# Fitting a Minibinder to a Fish Pyrin Domain

A phenylalanine lies on one helix of the target, a pyrin domain-containing protein from the Percomorphaceae fishes, with a leucine beside it and charged and polar side chains around it. A 93-residue helical minibinder is set against this surface. Nothing here comes from experiment: structures and binding effects alike are computed predictions.

Target sequence: LGASSDSTCRIMLNRLGSEDLKTFQRFLSLRTDPISVSRLEAADRTRTVDLMVQKYHAEGAKEVTEEILRKMSYNQLAAALNKS

Starting binder: DELPSEEYLEELEEFAENLKYYVKEDRKEAKKLGDDEVDRAFRRFMRAYRRFMRRYRRVVGGEEIPAKEIERLWRNVLEAGEGFLEAVLRKRQ

Backbone model:
Amino acid sequence: LGASSDSTCRIMLNRLGSEDLKTFQRFLSLRTDPISVSRLEAADRTRTVDLMVQKYHAEGAKEVTEEILRKMSYNQLAAALNKS
Amino acid sequence: DELPSEEYLEELEEFAENLKYYVKEDRKEAKKLGDDEVDRAFRRFMRAYRRFMRRYRRVVGGEEIPAKEIERLWRNVLEAGEGFLEAVLRKRQ
């Protein structure tokens, strides 16, 4: 159960460059059920997924990841369209 | 009406610490971009942040404040913070 959702989170975050990972973590810090900044500050993609699964469990981590990535993709797409 | 639970206060404290850290980073980002839209979003975020922090500090000082009031201020900070990040993403080169 958790392995499938965990693998999904890892796949999604593996697609992020370092700047996008930092942005993802920034959105992650803006939640009512936060992960402490001390844990996120130096976290790579693997550590970030581990922290999310520990805090939100597998299903919650997937939902949070999808929500954040949707917000990031929407705004980055809007920026690209404005430049064309 | 109802006062915050102990668990709620622990999450609130962690959130407040995250906010203090990220206000510094957000200020740097807004200054770096120098964009009017980003600056307006940052000011909105700072207004919500200051309102939240003033009430949060009273709670830490022992004042009994209804959970709904803290939650409203918390949600306002979340919304303004996300709005700032979205503005940054639209203007980042």

Binder helix 1 runs past target Arg26 and Val37, while helix 3 crosses target Phe27 and Leu30 and continues toward Asn75. Each step makes one or more substitutions in the template, meaning the best binder so far, and is judged against it. Substituted residues always belong to the binder.

## Helix 1 and the target's loop

Step 1 combines Glu14Asn, Tyr22Glu and Arg90Leu. Glu14 rests against target Ser36, Tyr22 covers target Arg26, Ser29 and Val37, and Arg90 hydrogen-bonds to target Asn75. The binder bearing these substitutions is predicted to underperform the template by a wide margin. It has no reliable placement on the target. A charge beside Val37 and a lost hydrogen bond are both plausible costs, but they cannot be separated.

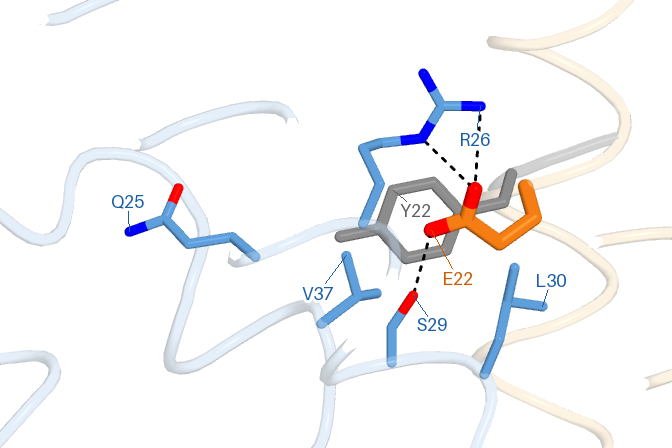
Tyr22Glu near target Arg26, Ser29 and Val37, with the old side chain gray, the new one orange and target residues blue. In every panel, a dashed line is a polar contact in that particular model; the text goes by what most predictions agree on, which may be fewer bonds.

Step 2 makes Glu11Ala, Glu14Tyr and Leu85Ala. Glu11 only grazes the target loop from Thr32 to Pro34, Glu14 meets target Ser36, and Leu85 sits against target Arg26, Phe27 and Leu30. Following these changes, predicted binding is greatly reduced, and the binder's position becomes uncertain. Alanine may leave a hollow where leucine covered the nonpolar patch, although the helix 1 changes could also contribute.

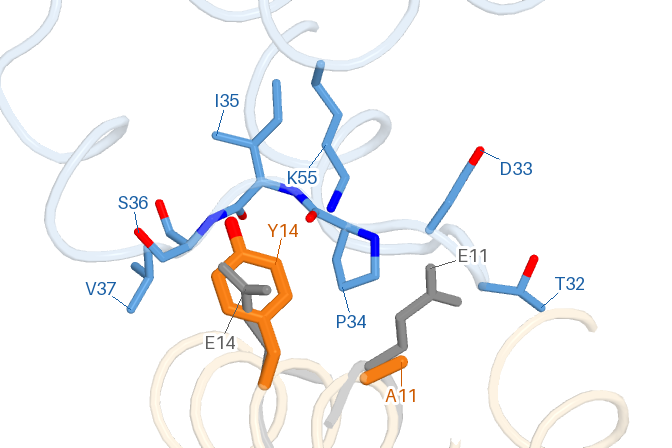
Glu14Tyr and Glu11Ala, overlaid on the template's pose, beside target Thr32 through Val37.

Step 3 pairs Asn18Glu with Lys91Ala. Asn18 hydrogen-bonds to the backbone of target Ile35 and Val37, while Lys91 has no steady partner on the target. This variant looks like a better binder in the prediction and becomes the template. Glu18 hydrogen-bonds to the backbone of target Val37 and Ser38 and to the Ser38 side chain. The binder shifts, bringing its Leu19 onto target Leu30 and drawing its Tyr21 away from target Val37 and Glu41. A carboxylate suits the exposed backbone NH groups at the start of a helix, which may explain the gain, though Lys91Ala is not tested separately.

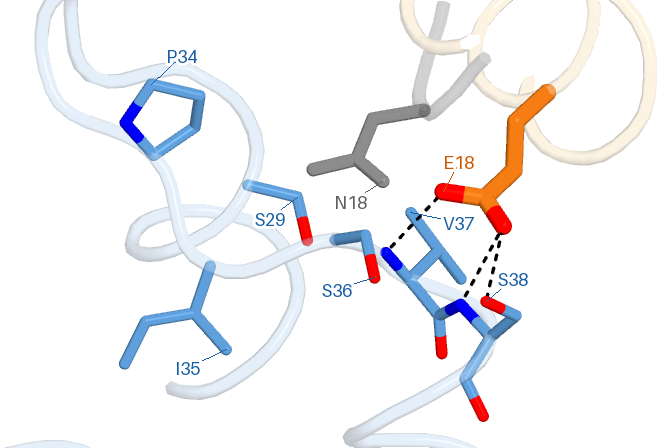
Asn18Glu beside target Ile35, Ser36, Val37 and Ser38.

## The charged and polar rim

Step 4 brings together Asp26Ala and Arg90Leu. Binder Asp26 forms a salt bridge with target Arg26, and Arg90 hydrogen-bonds to target Asn75 while touching Ala79. The variant is expected to bind far less tightly than the template. No dependable complex emerges. Neither new side chain can replace the polar interaction it removes, so either loss could be responsible.

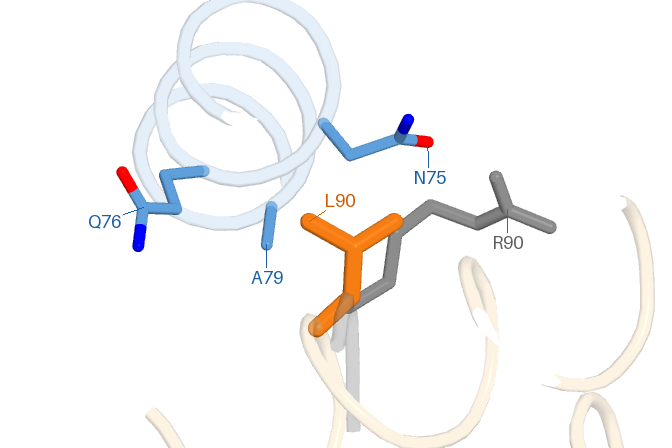
Arg90Leu, overlaid on the template's pose, near target Asn75, Gln76 and Ala79.

Step 5 introduces Phe15Gln, Glu82Lys and Gln93Glu. Phe15 lies against target Pro34 and Ser36, and Glu82 touches target Phe27 and forms a salt bridge with Lys71. The terminal Gln93 contacts target Gln76 and Ala79, with a backbone hydrogen bond to Lys83. The resulting binder falls far short of the template in the prediction, with no settled pose. Lys82 would put a positive charge opposite target Lys71, a reasonable suspect among the three changes.

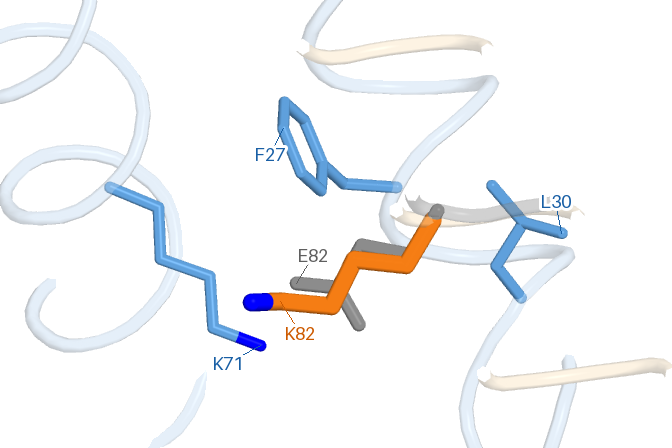
Glu82Lys, overlaid on the template's pose, with target Phe27, Leu30 and Lys71.

Step 6 changes the same glutamate alone, as Glu82Met, at its contact with target Phe27 and Lys71. Computed binding drops sharply, and the binder cannot be placed with confidence. Methionine could in principle lie against an aromatic ring, but it offers the lysine no countercharge. The salt bridge therefore seems to matter more here than added nonpolar surface.

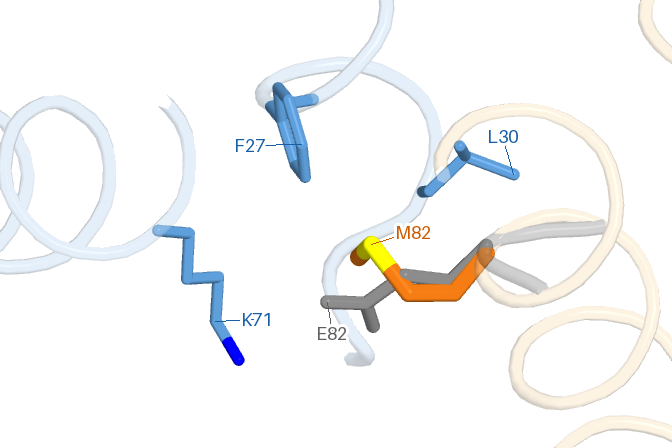
Glu82Met with target Phe27, Leu30 and Lys71.

Step 7 joins Glu18Lys to Leu89Trp. Glu18 holds target Val37 and Ser38 through hydrogen bonds, and Leu89 nestles against target Met72, Asn75 and Gln76. The modelled variant looks like a much worse binder and lacks a well-defined position. Lysine cannot accept hydrogen bonds from backbone NH groups, and tryptophan may be too bulky for the leucine's space. Either could account for the result.

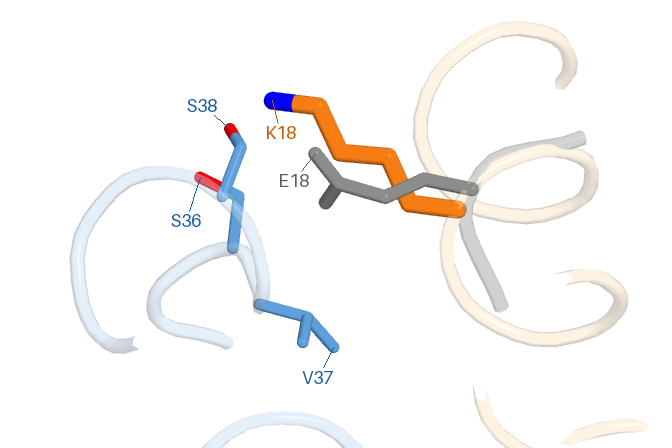
Glu18Lys, overlaid on the template's pose, beside target Ser36, Val37 and Ser38.

Step 8 makes Asp26Glu and Arg75His. Binder Asp26 pairs with target Arg26, while binder Arg75 touches target Thr32. The variant is predicted to bind much less tightly, and its docking is unresolved. Glutamate keeps the charge but adds a methylene, which might misplace the salt bridge, while histidine shortens the reach toward Thr32. The earlier contacts do not readily explain so large a loss.

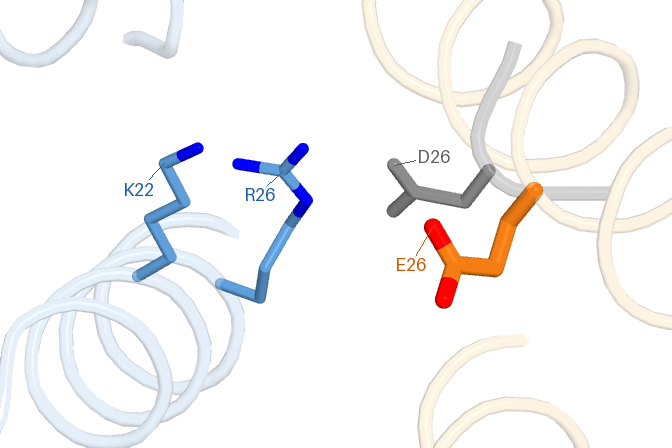
Asp26Glu with target Lys22 and Arg26.

## The surface around target Phe27, Leu30 and Val37

Step 9 is Tyr22Phe, which removes the hydroxyl from a residue touching target Arg26, Val37 and Glu41. This binder is predicted to perform much like the template, which is retained. Phe22 keeps Arg26 and Val37 and trades Glu41 for Leu30, and binder Leu89 moves from target Gln76 toward Phe27. The hydroxyl appears to be dispensable.

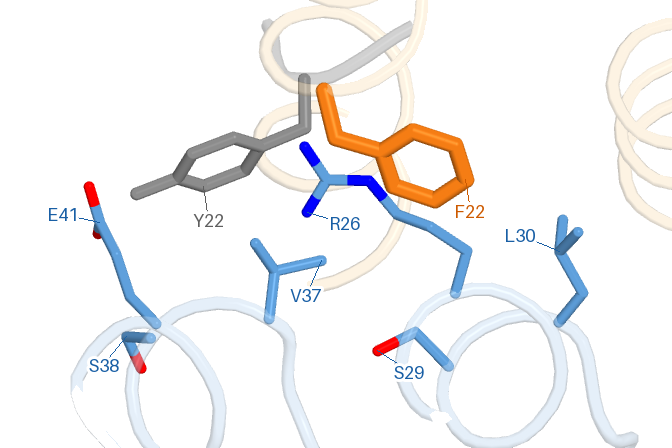
Tyr22Phe among target Arg26, Leu30, Val37 and Glu41.

Step 10 combines Glu82Ile, Glu86Leu and Arg90Ala along helix 3. Both glutamates touch target Phe27. Glu82 also pairs with target Lys71, while Glu86 and Arg90 hydrogen-bond to target Asn75. After these substitutions, modelled binding is severely reduced, leaving no trustworthy pose. Step 6 suggests that losing the Glu82 salt bridge could be enough, so little can be concluded about the other two positions.

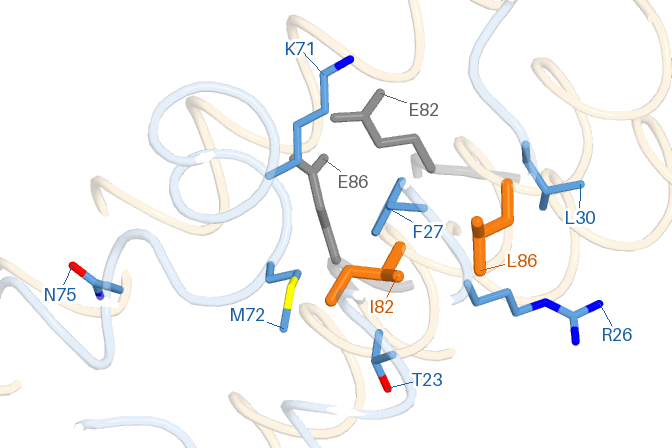
Glu82Ile and Glu86Leu near target Phe27, Leu30, Lys71 and Asn75.

Step 11 tries Tyr22Met at the tyrosine lying against target Arg26, Val37 and Glu41. The variant emerges from the calculation as a better binder and becomes the template. Met22 touches target Arg26, Leu30 and Val37, while a few contacts elsewhere lapse, including that of binder Leu85 with target Thr23. Phenylalanine reached the same residues without a gain, so the list of partners does not explain the difference. A flexible, unbranched chain may simply fit among them better than a rigid ring.

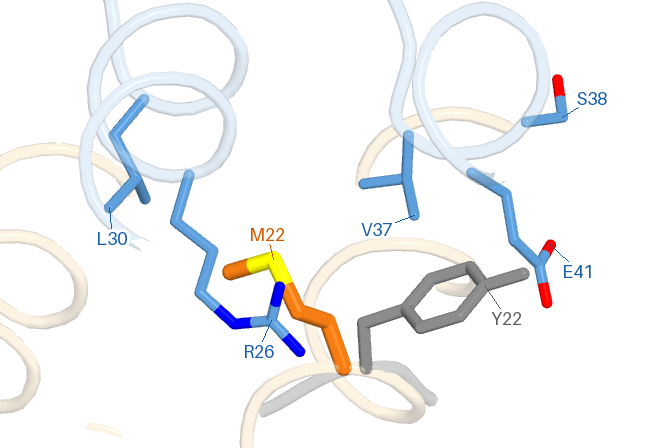
Tyr22Met among target Arg26, Leu30, Val37 and Glu41.

Step 12 makes Leu85Lys, Arg92Tyr and Gln93Leu. Leu85 covers target Arg26, Phe27 and Leu30, Arg92 forms a salt bridge with target Glu19, and Gln93 meets target Gln76, Ala79 and Lys83. Predicted binding is far weaker than the template's, and no convincing arrangement is found. Lysine would bring a positive charge onto the nonpolar patch next to Arg26, while tyrosine gives up the Glu19 pairing. Their separate costs are unknown.

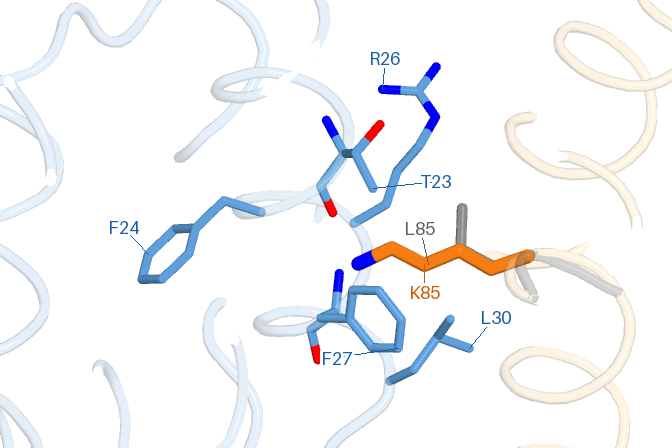
Leu85Lys, overlaid on the template's pose, with target Thr23, Arg26, Phe27 and Leu30.

Step 13 is Leu89Asp, at a leucine that now touches target Thr23, Phe27, Met72 and Asn75. The binder bearing it is expected to underperform the template badly. Its place on the target is no longer clear. The likely reason is that a short, charged side chain must shed water to enter this largely nonpolar space and finds no countercharge among those neighbors.

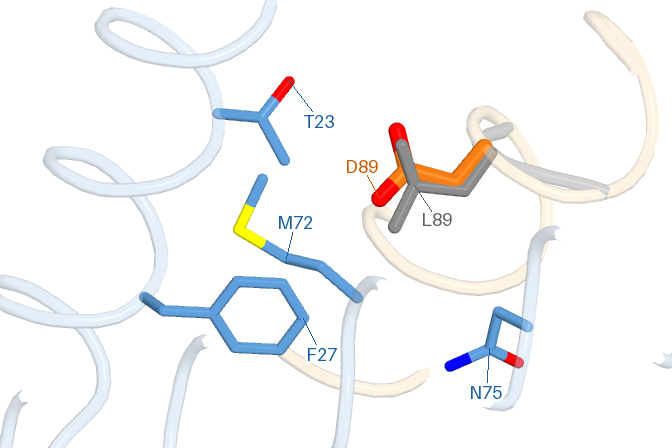
Leu89Asp, overlaid on the template's pose, with target Thr23, Phe27, Met72 and Asn75.

Step 14 introduces Glu18Gly, Leu85Val and Glu86Pro. Glu18 hydrogen-bonds to target Val37 and Ser38, Leu85 touches target Arg26, Phe27 and Leu30, and Glu86 lies against target Phe27 and Asn75. Following these changes, computed binding is greatly diminished. The binder still docks, but Gly18 only brushes Val37, Val85 no longer reaches Leu30, and Pro86 keeps only Asn75. Binder Met22 also loses target Leu30, and Leu89 and Arg90 lose target Asn75. Shorter side chains probably thin the interface, and glycine and proline may also destabilize their helices.

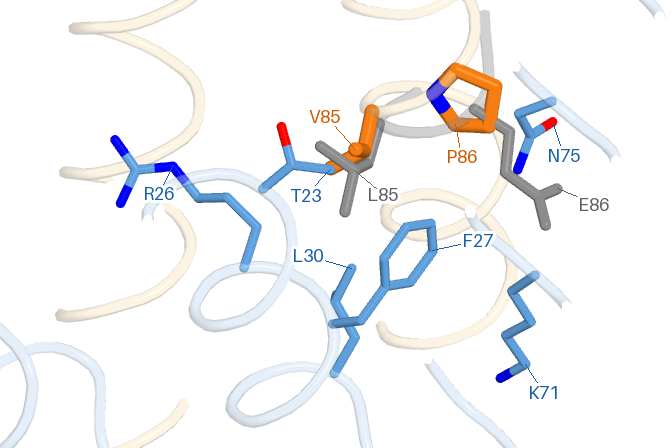
Leu85Val and Glu86Pro near target Arg26, Phe27, Leu30 and Asn75.

## The flanks of the site and the binder's other faces

Step 15 combines Phe15His, Trp74Arg and Glu86Phe. Phe15 touches target Pro34 and Ser36, Trp74 has no steady target contact in this template, and Glu86 lies against target Phe27 and Asn75. The variant looks like a better binder in the model and becomes the template. His15 stays against Pro34 and hydrogen-bonds to the backbone of target Ser29, and Arg74 hydrogen-bonds to the backbone of target Thr32. Phe86 lies against target Phe27, Lys71 and Asn75. Binder Glu82 gains target Leu30, while Arg90 slips away from target Asn75. New donors for backbone carbonyls and a ring beside Phe27 could all help, and none can be credited alone.

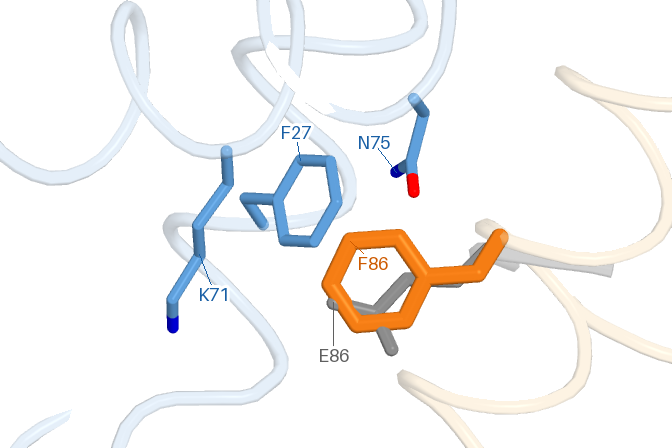
Glu86Phe with target Phe27, Lys71 and Asn75.

Step 16 makes Glu11Asp, Lys20Leu and Val60Ile, the last in helix 2. None of the old residues touches the target consistently. The variant is predicted to bind about as tightly as the template, which stays in place. The new residues also remain clear of the target, which probably explains the lack of effect.

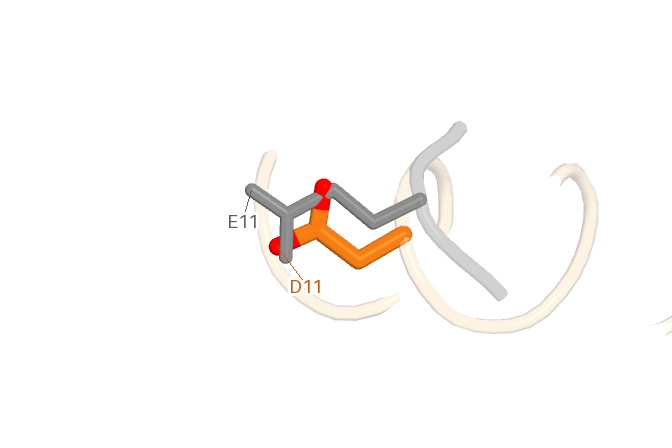
Glu11Asp, with no target residue close enough to be drawn.

Step 17 is Phe84His, at a helix 3 residue with no lasting target contact. This binder performs like the template in the prediction and is not carried forward. His84 makes no steady contact either, although binder Glu82 leans from target Leu30 toward Lys71. Position 84 apparently contributes little to recognition, despite adjoining Leu85.

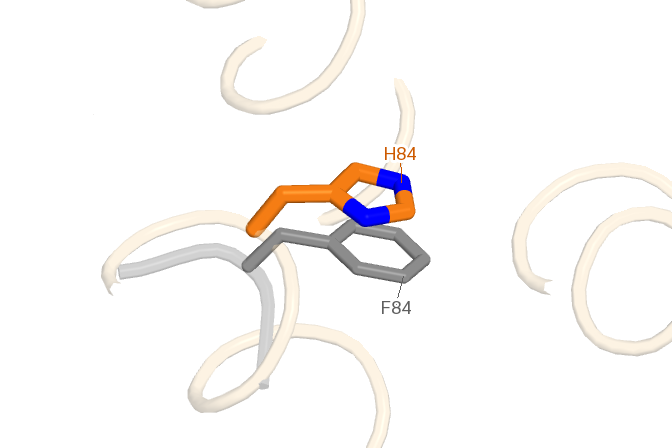
Phe84His, with no target residue close enough to be drawn.

Step 18 brings together Leu78Ala, Leu89Phe and Arg90Asp. Leu78 rests on target Leu30 and Thr32, Leu89 touches target Thr23, and Arg90 now only skims target Asn75. With these substitutions, predicted binding falls steeply and the pose becomes unreliable. Alanine may uncover Leu30, the ring may crowd the space at position 89, and aspartate reverses a charge. The blame cannot be assigned.

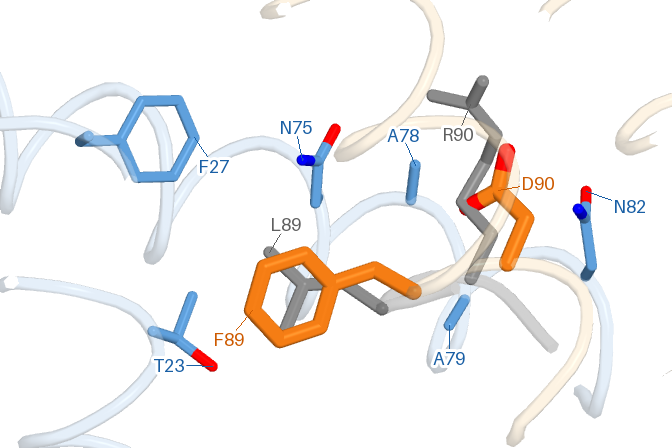
Leu89Phe and Arg90Asp near target Thr23, Phe27, Asn75 and Ala79.

Step 19 pairs Lys20Leu with Leu89Met. Lys20 has no steady target partner, and Leu89 contacts target Thr23. The computed variant looks neither better nor worse, so the template stands. Leu20 remains out of contact, Met89 reaches target Thr23, Phe27 and Met72, and binder Glu18 picks up target Ser36. Methionine seems an adequate nonpolar stand-in for leucine, although its extra contacts bring no evident gain.

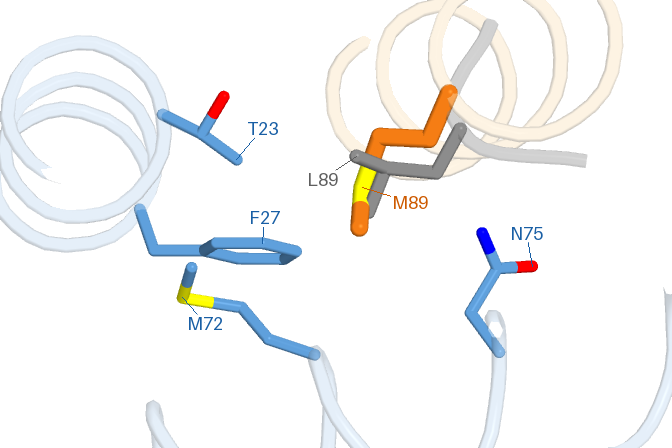
Leu89Met with target Thr23, Phe27, Met72 and Asn75.

## The interface as a whole

The best design is the template from step 15, carrying Phe15His, Asn18Glu, Tyr22Met, Trp74Arg, Glu86Phe and Lys91Ala. It is predicted to bind far better than the starting binder, with a confidently modelled interface.

Final binder: DELPSEEYLEELEEHAEELKYMVKEDRKEAKKLGDDEVDRAFRRFMRAYRRFMRRYRRVVGGEEIPAKEIERLRRNVLEAGEGFLFAVLRARQ

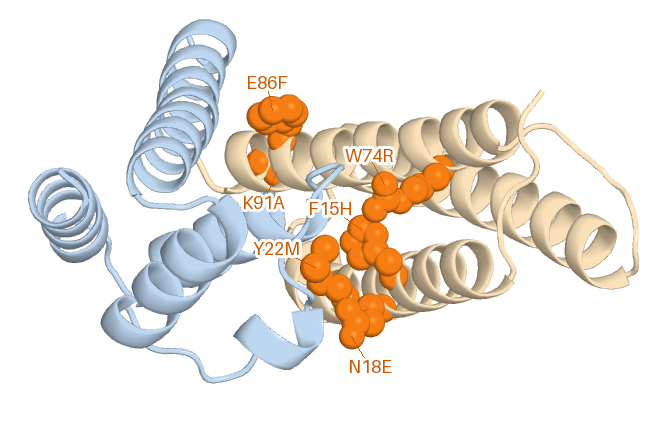
The final complex, with the target pale blue, the binder pale orange and side chains that differ from the start as orange spheres.

The predictions favor nonpolar cover for target Phe27, Leu30 and Val37, supplied by binder Leu19, Met22, Leu78, Leu85 and Phe86. Methionine is preferred to tyrosine or phenylalanine at position 22, and leucine or methionine suits position 89 beside target Thr23.

Around this center they favor matched charges: binder Glu82 for target Lys71, Asp26 for target Arg26, and Arg92 for target Glu19. The target's exposed backbone is met by an acceptor, binder Glu18, at Val37 and Ser38, and by donors, binder His15 and Arg74, at Ser29 and Thr32.

The clearest things to avoid, each shown by a single substitution, are replacing the acid at binder position 82 with a nonpolar side chain and placing an acid at 89. Combined substitutions also caution, less firmly, against shrinking Leu78 or Leu85, putting lysine at 18 or 85, bringing a ring into 89, altering Asp26 or Arg90, and introducing glycine or proline into the contact helices.